Scientist: The target is a cupin domain protein from Alistipes, possibly just one domain of it, and the binder is a nanobody.

Target sequence: MSRNPLRELRGDPGGESGGVVSADSREARTGSTTIVDTSESWDGTALPSYPAGTPRITILRITIAPGERLAMHRHPVINAGVVLQGELTVVAENGLSKTFSAGSGIVELVNTFHYGENQGTVPVDLVMFYAGGADLPLSVKR

Starting nanobody: QVQLQESGGGLVQAGGSLRLSCAASGSLSRFETVGWYRQAPGKQREFVAISFLRSIKYAGSVKGRFTISRDNAKNTVYLQMNSLEPEDTAVYYCNVDLVVIEYWGQGTQVTVSA

Predicted structure:
């Protein structure tokens, strides 16, 4: 009689439970892990209120090629996401910067000009959520 | 890749009108915003008019005088500029934007003389 340990994200407590129709290589545990939980953008600035009126939700899947730097821009809306692959460096207009690696959450600057850059050798892949309103664009260029 | 080409700039007296056009080499309908920016000498570039989804935004200084429109079948964006003032003198740029992907035209000069 073998003991079935519950599996962790990176291994042990050992053993496995038998007994469902699923394939052995696909065992998963129901649970949650906080990626981000904040009222501030990544630079420590307090986030604004959500827009009044009818909300407009946009989710983008974004890929940034190695060595690419995006144009300077600002977001009029709260936006947050998760880096799925690579490392994204974000540089604010005052020179402050932060690098986000795969698995990290990002709460982006609101109404502050910044750019994103992939200084690495693999593509950056991320999902960004934009909490907007009908009368707000997602981005305004410098 | 989308290329943008502006036309319709020139010299005009105050109170006059110009219509700028921006021809795109590809579909405008796939972009989140399509719009016009301008840059006066010694100043940072500023937005003038942005068309997106079901809304249009104008800079306060041009509201009521400028009108953005587009013809998606012709992949062309327009800026009708009426009641021009010397302060409208700038290079006007067409822009299309899908947040992380953007394209700019090379700009067209608008000069408004007193």
């Amino acid at each position: 009689m073998s003991r079935n340990p519950l599996r962790e994200l990176r291994g042990d407590p050992g053993g496995e439970s038998g007994g469902v129709v699923s394939a052995d290589s696909r065992e998963a545990r129901t649970g949650s892990t906080t990626i981000v939980d904040t009222s501030e953008s990544w630079d420590g600035t307090a986030l604004p209120s959500y827009p009044a009126g009818t909300p407009r939700i946009t989710i983008l899947r974004i890929t940034i090629a190695p060595g690419e730097r995006l144009a300077m821009h600002r977001h009029p809306v709260i936006n947050a996401g998760v880096v799925l692959q690579g490392e994204l460096t974000v540089v604010a207009e005052n020179g402050l910067s932060k690098t986000f690696s795969a698995g990290s959450g990002i709460v982006e600057l609101v109404n502050t000009f910044h750019y994103g850059e992939n200084q690495g050798t693999v593509p950056v892949d991320l999902v960004m959520f934009y909490a907007g309103g009908a009368d707000l664009p997602l981005s305004v260029k410098r | 890749q989308v290329q943008l080409q502006e036309s319709g700039g020139g010299l005009v007296q105050a109170g006059g009108s110009l219509r700028l056009s921006c021809a795109a080499s590809g579909s405008l309908s796939r972009f989140e915003t399509v719009g016009w920016y301008r840059q006066a000498p010694g100043k940072q570039r500023e937005f003038v008019a942005i068309s997106f989804l079901r809304s249009i935004k104008y800079a306060g200084s041009v509201k009521g005088r400028f009108t953005i429109s587009r013809d998606n079948a012709k992949n062309t964006v327009y800026l009708q500029m009426n009641s021009l003032e010397p302060e409208d003198t700038a290079v006007y740029y067409c822009n299309v934007d899908l947040v992380v992907i953007e394209y700019w035209g090379q700009g067209t000069q608008v000069t408004v003389s007193a």

Where is the site?

Colleague: It spans the target's strand residues Arg56, Leu60, Ile62 and Tyr130, loop residues from Leu70 to His75, and a loop from Ala134 to Lys141. Numbering is sequential along each chain, not by an antibody scheme. All structures and binding changes here are a model's predictions, not measurements.

Scientist: Each swap is in the nanobody, judged against the reference, our best design so far. What does Val100Pro do in CDR3?

Colleague: The modelled interface deteriorates. Val100 rests against the target's Ile62 and Leu70, while the proline variant cannot be placed reliably. Proline restricts the backbone and lacks an amide hydrogen, either of which might matter.

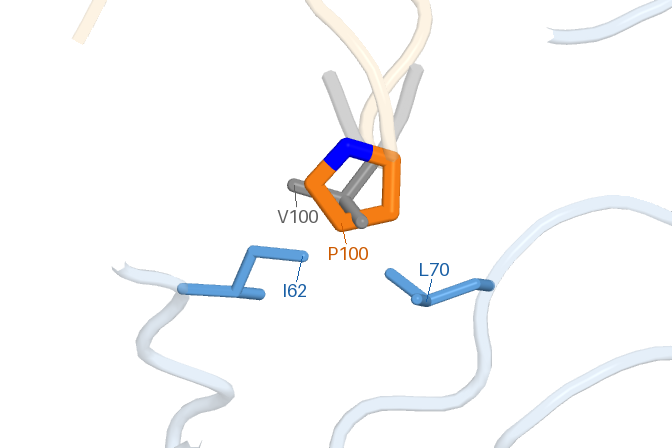
Val100Pro near the target's Ile62 and Leu70, with the old side chain gray, the new one orange and target residues blue. Each close-up shows one of several predicted models, with close polar atoms joined by dashes; the text goes by what most predictions agree on, which may be fewer bonds.

Scientist: And Asn95Glu, also in CDR3?

Colleague: It is predicted to destabilize the complex. Asn95 only grazes the target's Lys141. An acid might seem a natural partner for lysine, but the pose becomes uncertain, leaving the cause unclear.

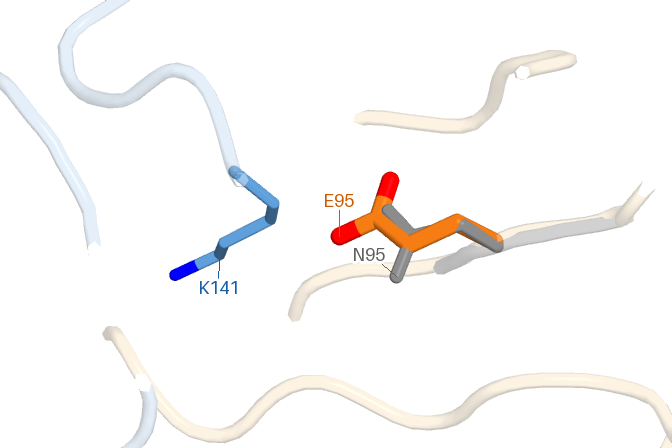
Asn95Glu, laid onto the earlier design's pose, beside the target's Lys141.

Scientist: What about Phe52Trp + Ser55His in CDR2?

Colleague: The modelled interface improves, making this the reference. Trp52 keeps phenylalanine's packing on the target's Asp135, Leu136 and Pro137, and its ring NH allows hydrogen bonding to the backbone at Ala134 and Leu136. His55 trades serine's hydrogen bond to Asp135 for one to the Ala134 backbone and lies against both residues. Either swap could be responsible.

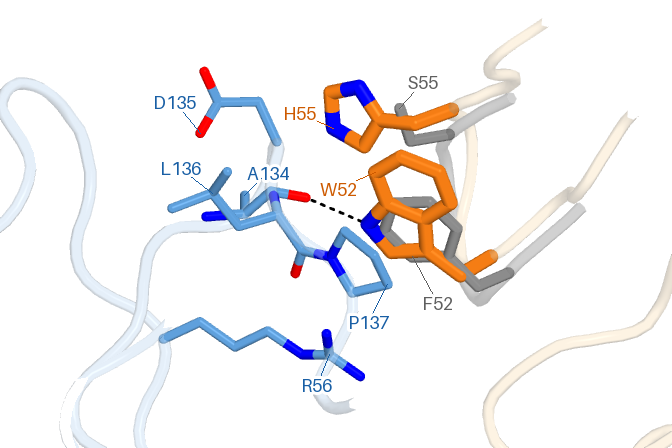
Phe52Trp + Ser55His with the target's Arg56 and Ala134 to Pro137.

Scientist: How does Trp52Val + Leu53Asp fare?

Colleague: The modelled interface deteriorates sharply. No dependable pose emerges. Valine removes the ring lying along the target's loop, and aspartate replaces a leucine resting on the target's Arg56, but their effects cannot be separated.

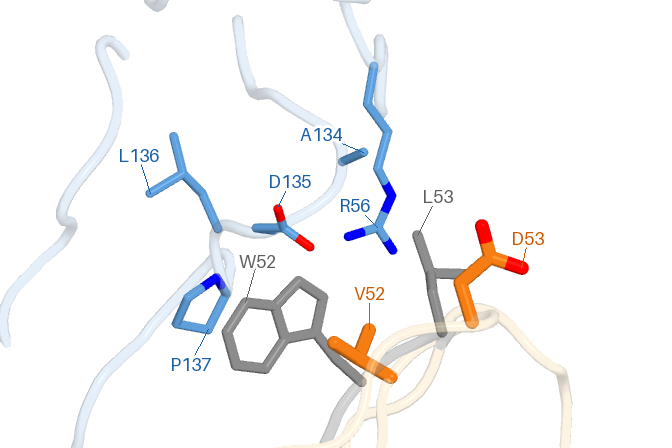
Trp52Val + Leu53Asp with the target's Arg56 and Ala134 to Pro137.

Scientist: And Trp52Tyr alone?

Colleague: That is predicted to destabilize the complex. Tyrosine touches only the target's Pro137 and loses tryptophan's backbone hydrogen bonds. Being aromatic apparently isn't enough: the indole's breadth and donor position probably suit this loop.

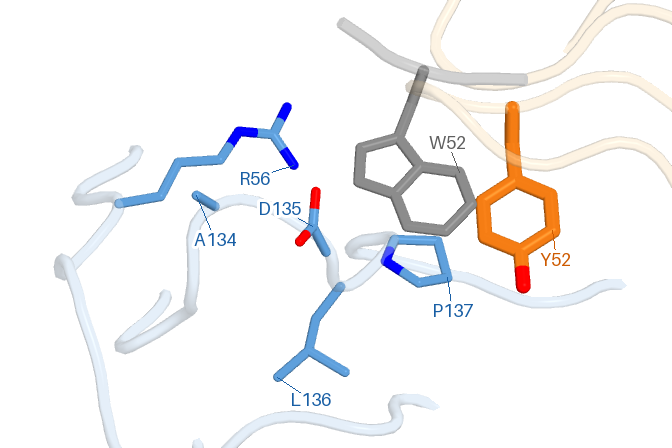
Trp52Tyr with the target's Arg56 and Ala134 to Pro137.

Scientist: What happens with Leu53His + His55Lys?

Colleague: The modelled interface deteriorates. His53 still leans on the target's Arg56. Lys55 gains a salt bridge to Asp135 but gives up the hydrogen bond to Ala134, so a new charge pair is no guarantee of progress.

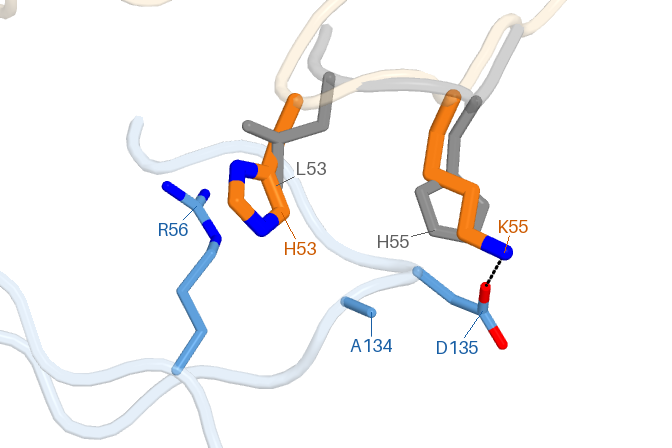
Leu53His + His55Lys with the target's Arg56, Ala134 and Asp135.

Scientist: Back in CDR3, what about Val100Gly?

Colleague: It is predicted to stabilize the complex greatly, and joins the reference. Valine's packing on the target's Ile62 and Leu70 gives way to a backbone-to-backbone hydrogen bond with Ala71. The nanobody's Val99 now reaches His75, and both it and Glu32 hydrogen-bond to Ser139. Removing the side chain plausibly lets CDR3 settle closer.

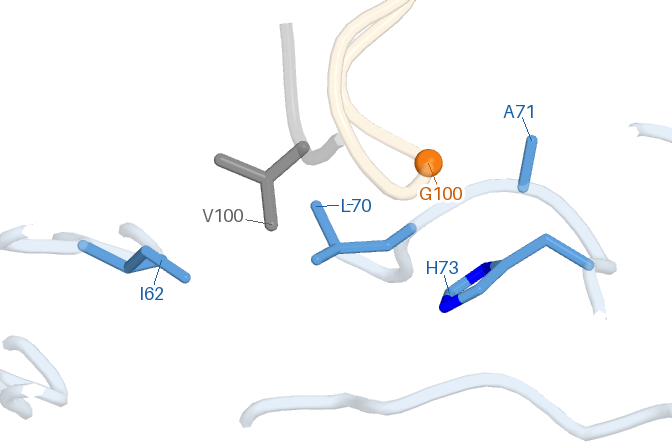
Val100Gly with the target's Ile62, Leu70, Ala71 and His73.

Scientist: Then Gly100Ala?

Colleague: The modelled interface deteriorates markedly. The bond to the target's Ala71 survives, and the methyl touches Ala71 and His73, but the nanobody's Glu32 loses its links to Arg56 and Ser139. Even a methyl may shift the binder's seating.

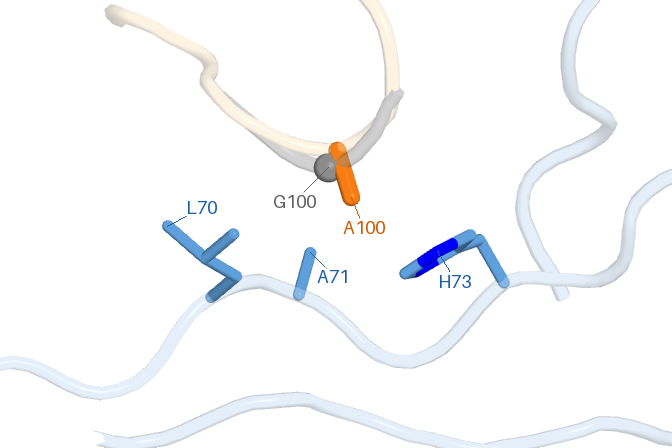
Gly100Ala with the target's Leu70, Ala71 and His73.

Scientist: How about Leu98Phe in the same loop?

Colleague: It is predicted to destabilize the complex strongly. The ring keeps leucine's contact with the target's Leu60 and adds Leu138, yet the nanobody's Leu53 leaves Arg56 and His55 loses a hydrogen bond to Asp135. The extra bulk seems to disturb CDR2's fit.

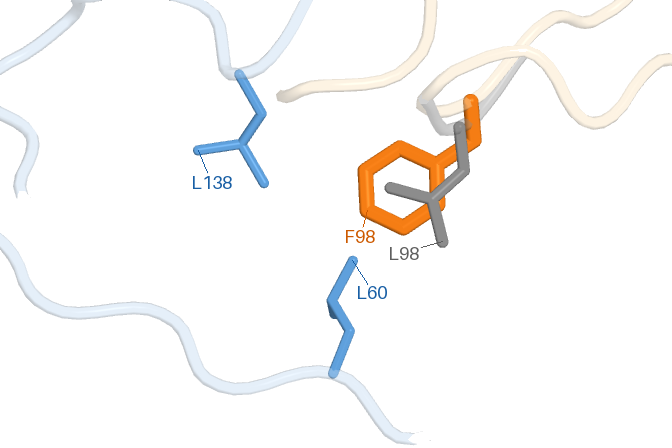
Leu98Phe with the target's Leu60 and Leu138.

Scientist: What does Asn95Arg do?

Colleague: The modelled interface is essentially unchanged, so asparagine stays. Arginine lies against the target's Lys141, but the nanobody's Asp97 loses its packing and Glu102 its salt bridge there. Gains and losses may cancel.

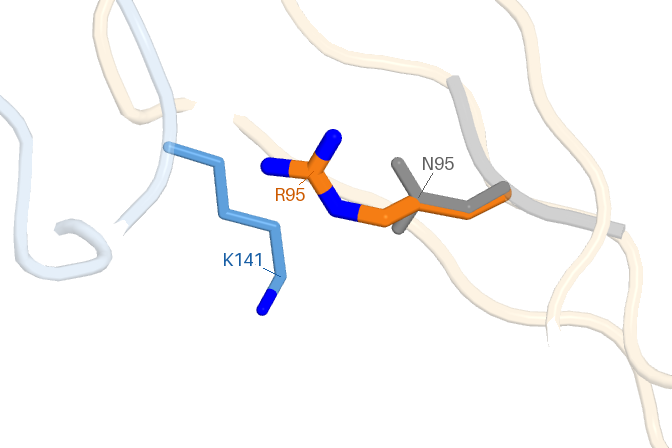
Asn95Arg beside the target's Lys141.

Scientist: And Leu53Arg in CDR2?

Colleague: Predicted stability stays about level, and the reference keeps leucine. Arginine still rests on the target's Arg56 despite their like charges. Its long aliphatic stem may stand in for leucine.

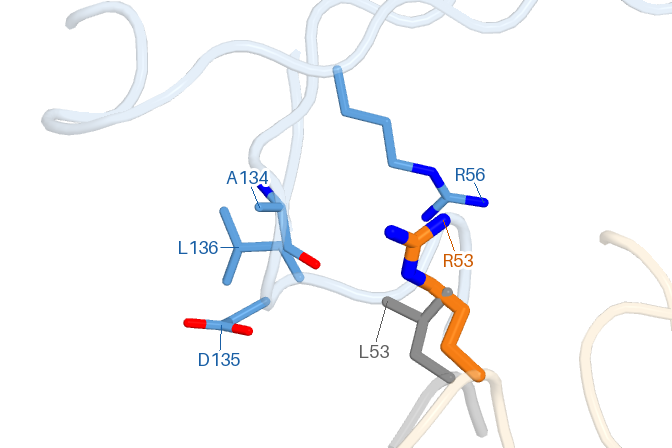
Leu53Arg with the target's Arg56 and Ala134 to Leu136.

Scientist: What about Gly100Arg?

Colleague: The modelled interface deteriorates severely. The variant has no trustworthy pose. A long, charged side chain probably cannot fit where glycine's backbone meets the target's Ala71.

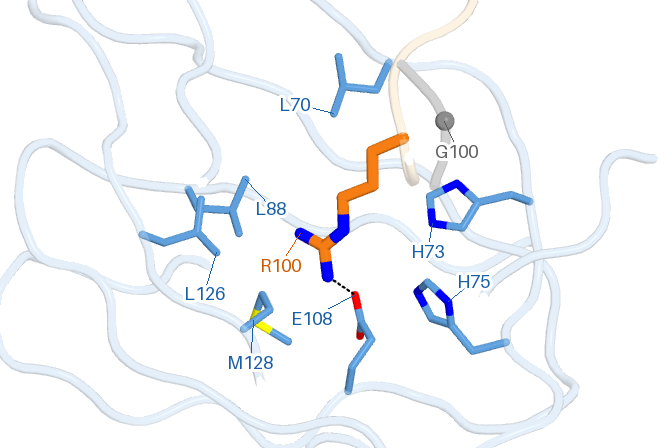
Gly100Arg with target residues including Leu70, His73, His75 and Glu108.

Scientist: And Leu53Phe + Val99Met?

Colleague: Together they are predicted to destabilize the complex heavily. Leu53 meets the target's Arg56, while Val99 nestles among Leu60, His75, Tyr130, Leu138 and Ser139. Methionine might overfill that space, but with an uncertain pose and two swaps, that is conjecture.

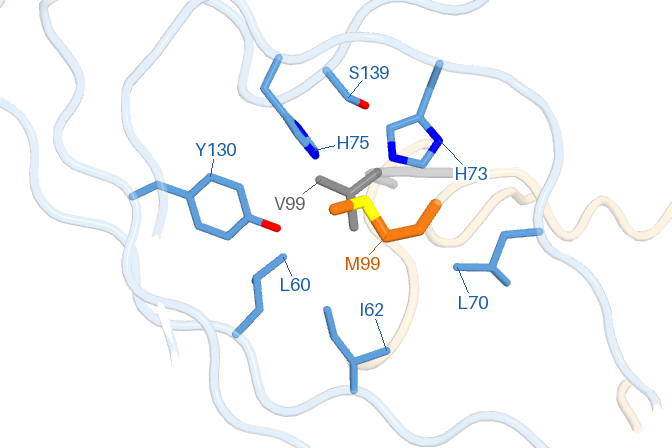
Val99Met with target residues including Leu60, His75, Tyr130 and Ser139.

Scientist: How does Glu32Thr + Leu98Arg do, in CDR1 and CDR3?

Colleague: The modelled interface deteriorates substantially. Threonine retains only packing on the target's Pro137, forfeiting glutamate's salt bridge to Arg56 and hydrogen bonds to the Leu138 and Ser139 backbone. Arg98 still touches Leu60, but brings charge to a hydrophobic contact. Both could contribute.

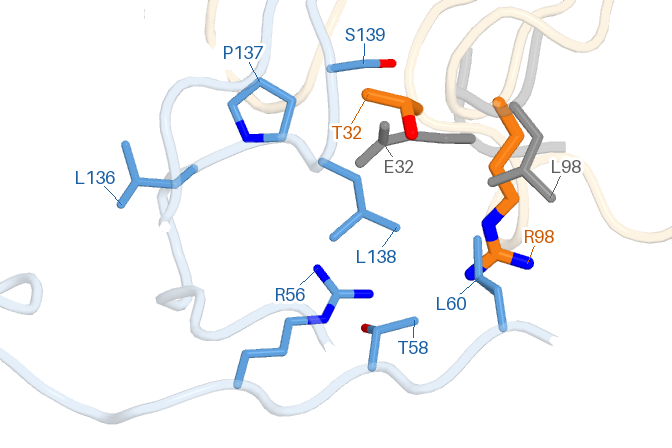
Glu32Thr + Leu98Arg with target residues including Arg56, Leu60 and Pro137 to Ser139.

Scientist: What of Gly100Gln + Ile101Phe in CDR3?

Colleague: A large destabilization of the complex is predicted. Gly100 bonds to the target's Ala71 and Ile101 lies on Leu70, whereas the variant's placement is unreliable. That fits glycine's advantage at 100, though phenylalanine may share the blame.

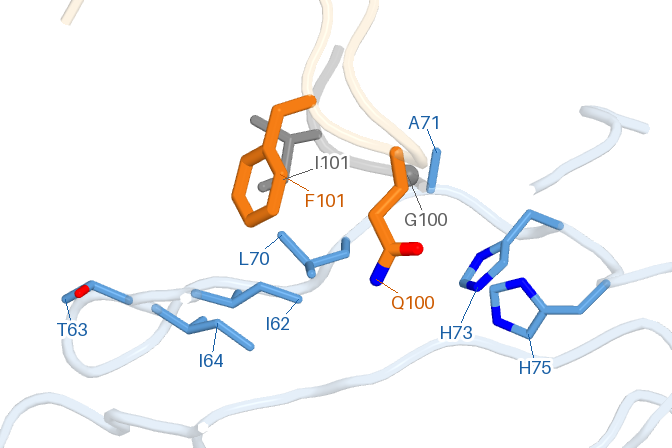
Gly100Gln + Ile101Phe with target residues including Leu70, Ala71 and His73.

Scientist: And Val99Ala?

Colleague: The modelled interface deteriorates steeply. Alanine still touches the target's Tyr130 and Leu138 but loses Leu60, His75 and Ser139, and the nanobody's Gly100 bonds to Ser139 instead of Ala71. Valine probably fills this hollow and holds the loop in position.

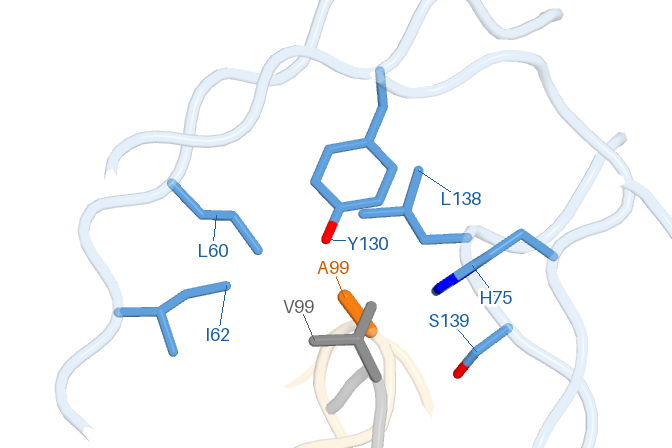
Val99Ala with target residues including Leu60, His75, Tyr130 and Leu138.

Scientist: What does Glu32Asp do in CDR1?

Colleague: It is predicted to stabilize the complex, and enters the reference. The shorter acid keeps the salt bridge to the target's Arg56, the packing on Pro137 and Leu138, and the backbone hydrogen bonds at Leu138 and Ser139. The nanobody's Trp52 gains a bond to the Asp135 backbone. The fit may be closer, though such similar contacts explain little.

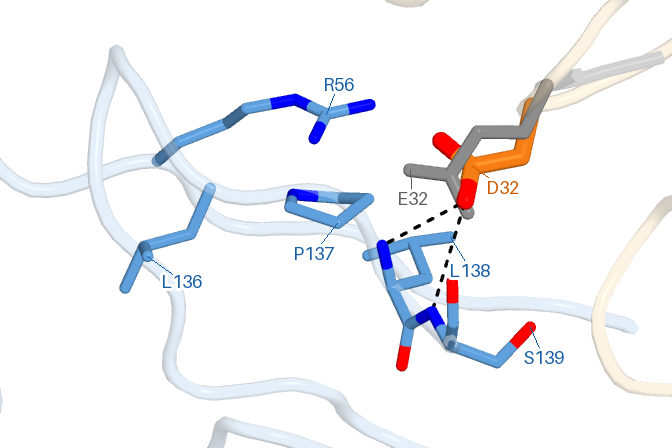
Glu32Asp with the target's Arg56 and Leu136 to Ser139.

Scientist: Which design comes out best overall?

Colleague: The one carrying Glu32Asp + Phe52Trp + Ser55His + Val100Gly. Its modelled interface improves greatly on the start and is predicted with confidence.

Final nanobody: QVQLQESGGGLVQAGGSLRLSCAASGSLSRFDTVGWYRQAPGKQREFVAISWLRHIKYAGSVKGRFTISRDNAKNTVYLQMNSLEPEDTAVYYCNVDLVGIEYWGQGTQVTVSA

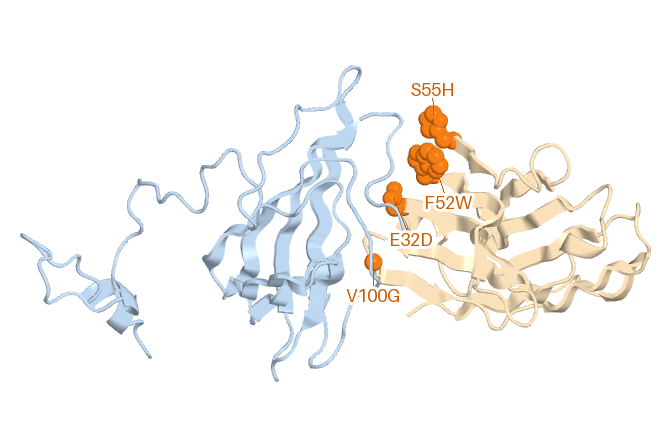
The final complex, with the target pale blue, the nanobody pale orange and side chains that differ from the start as orange spheres.

Scientist: So what does this target want from a binder?

Colleague: The predictions favor glycine at binder position 100, bonding to the backbone of the target's Ala71, and valine at 99, among Leu60, His75, Tyr130 and Leu138. Beside them, the binder's Leu98 and Ile101 cover the target's Leu60 and Leu70. A short acid at 32 suits Arg56 and the nearby loop backbone. Tryptophan at 52, accompanied by histidine at 55, suits the target's Asp135 to Pro137 stretch. The binder's Asp97 and Glu102 pair with Lys141, which framework Tyr37 and Trp104 flank, though none of those four is varied here.

Positions 53 and 95 tolerate arginine without predicted gain. The predictions argue against side chains at 100, shrinking 99, an aromatic ring at 98, smaller residues at 52 and glutamate at 95. They also warn against adding a local contact at the expense of the fit elsewhere.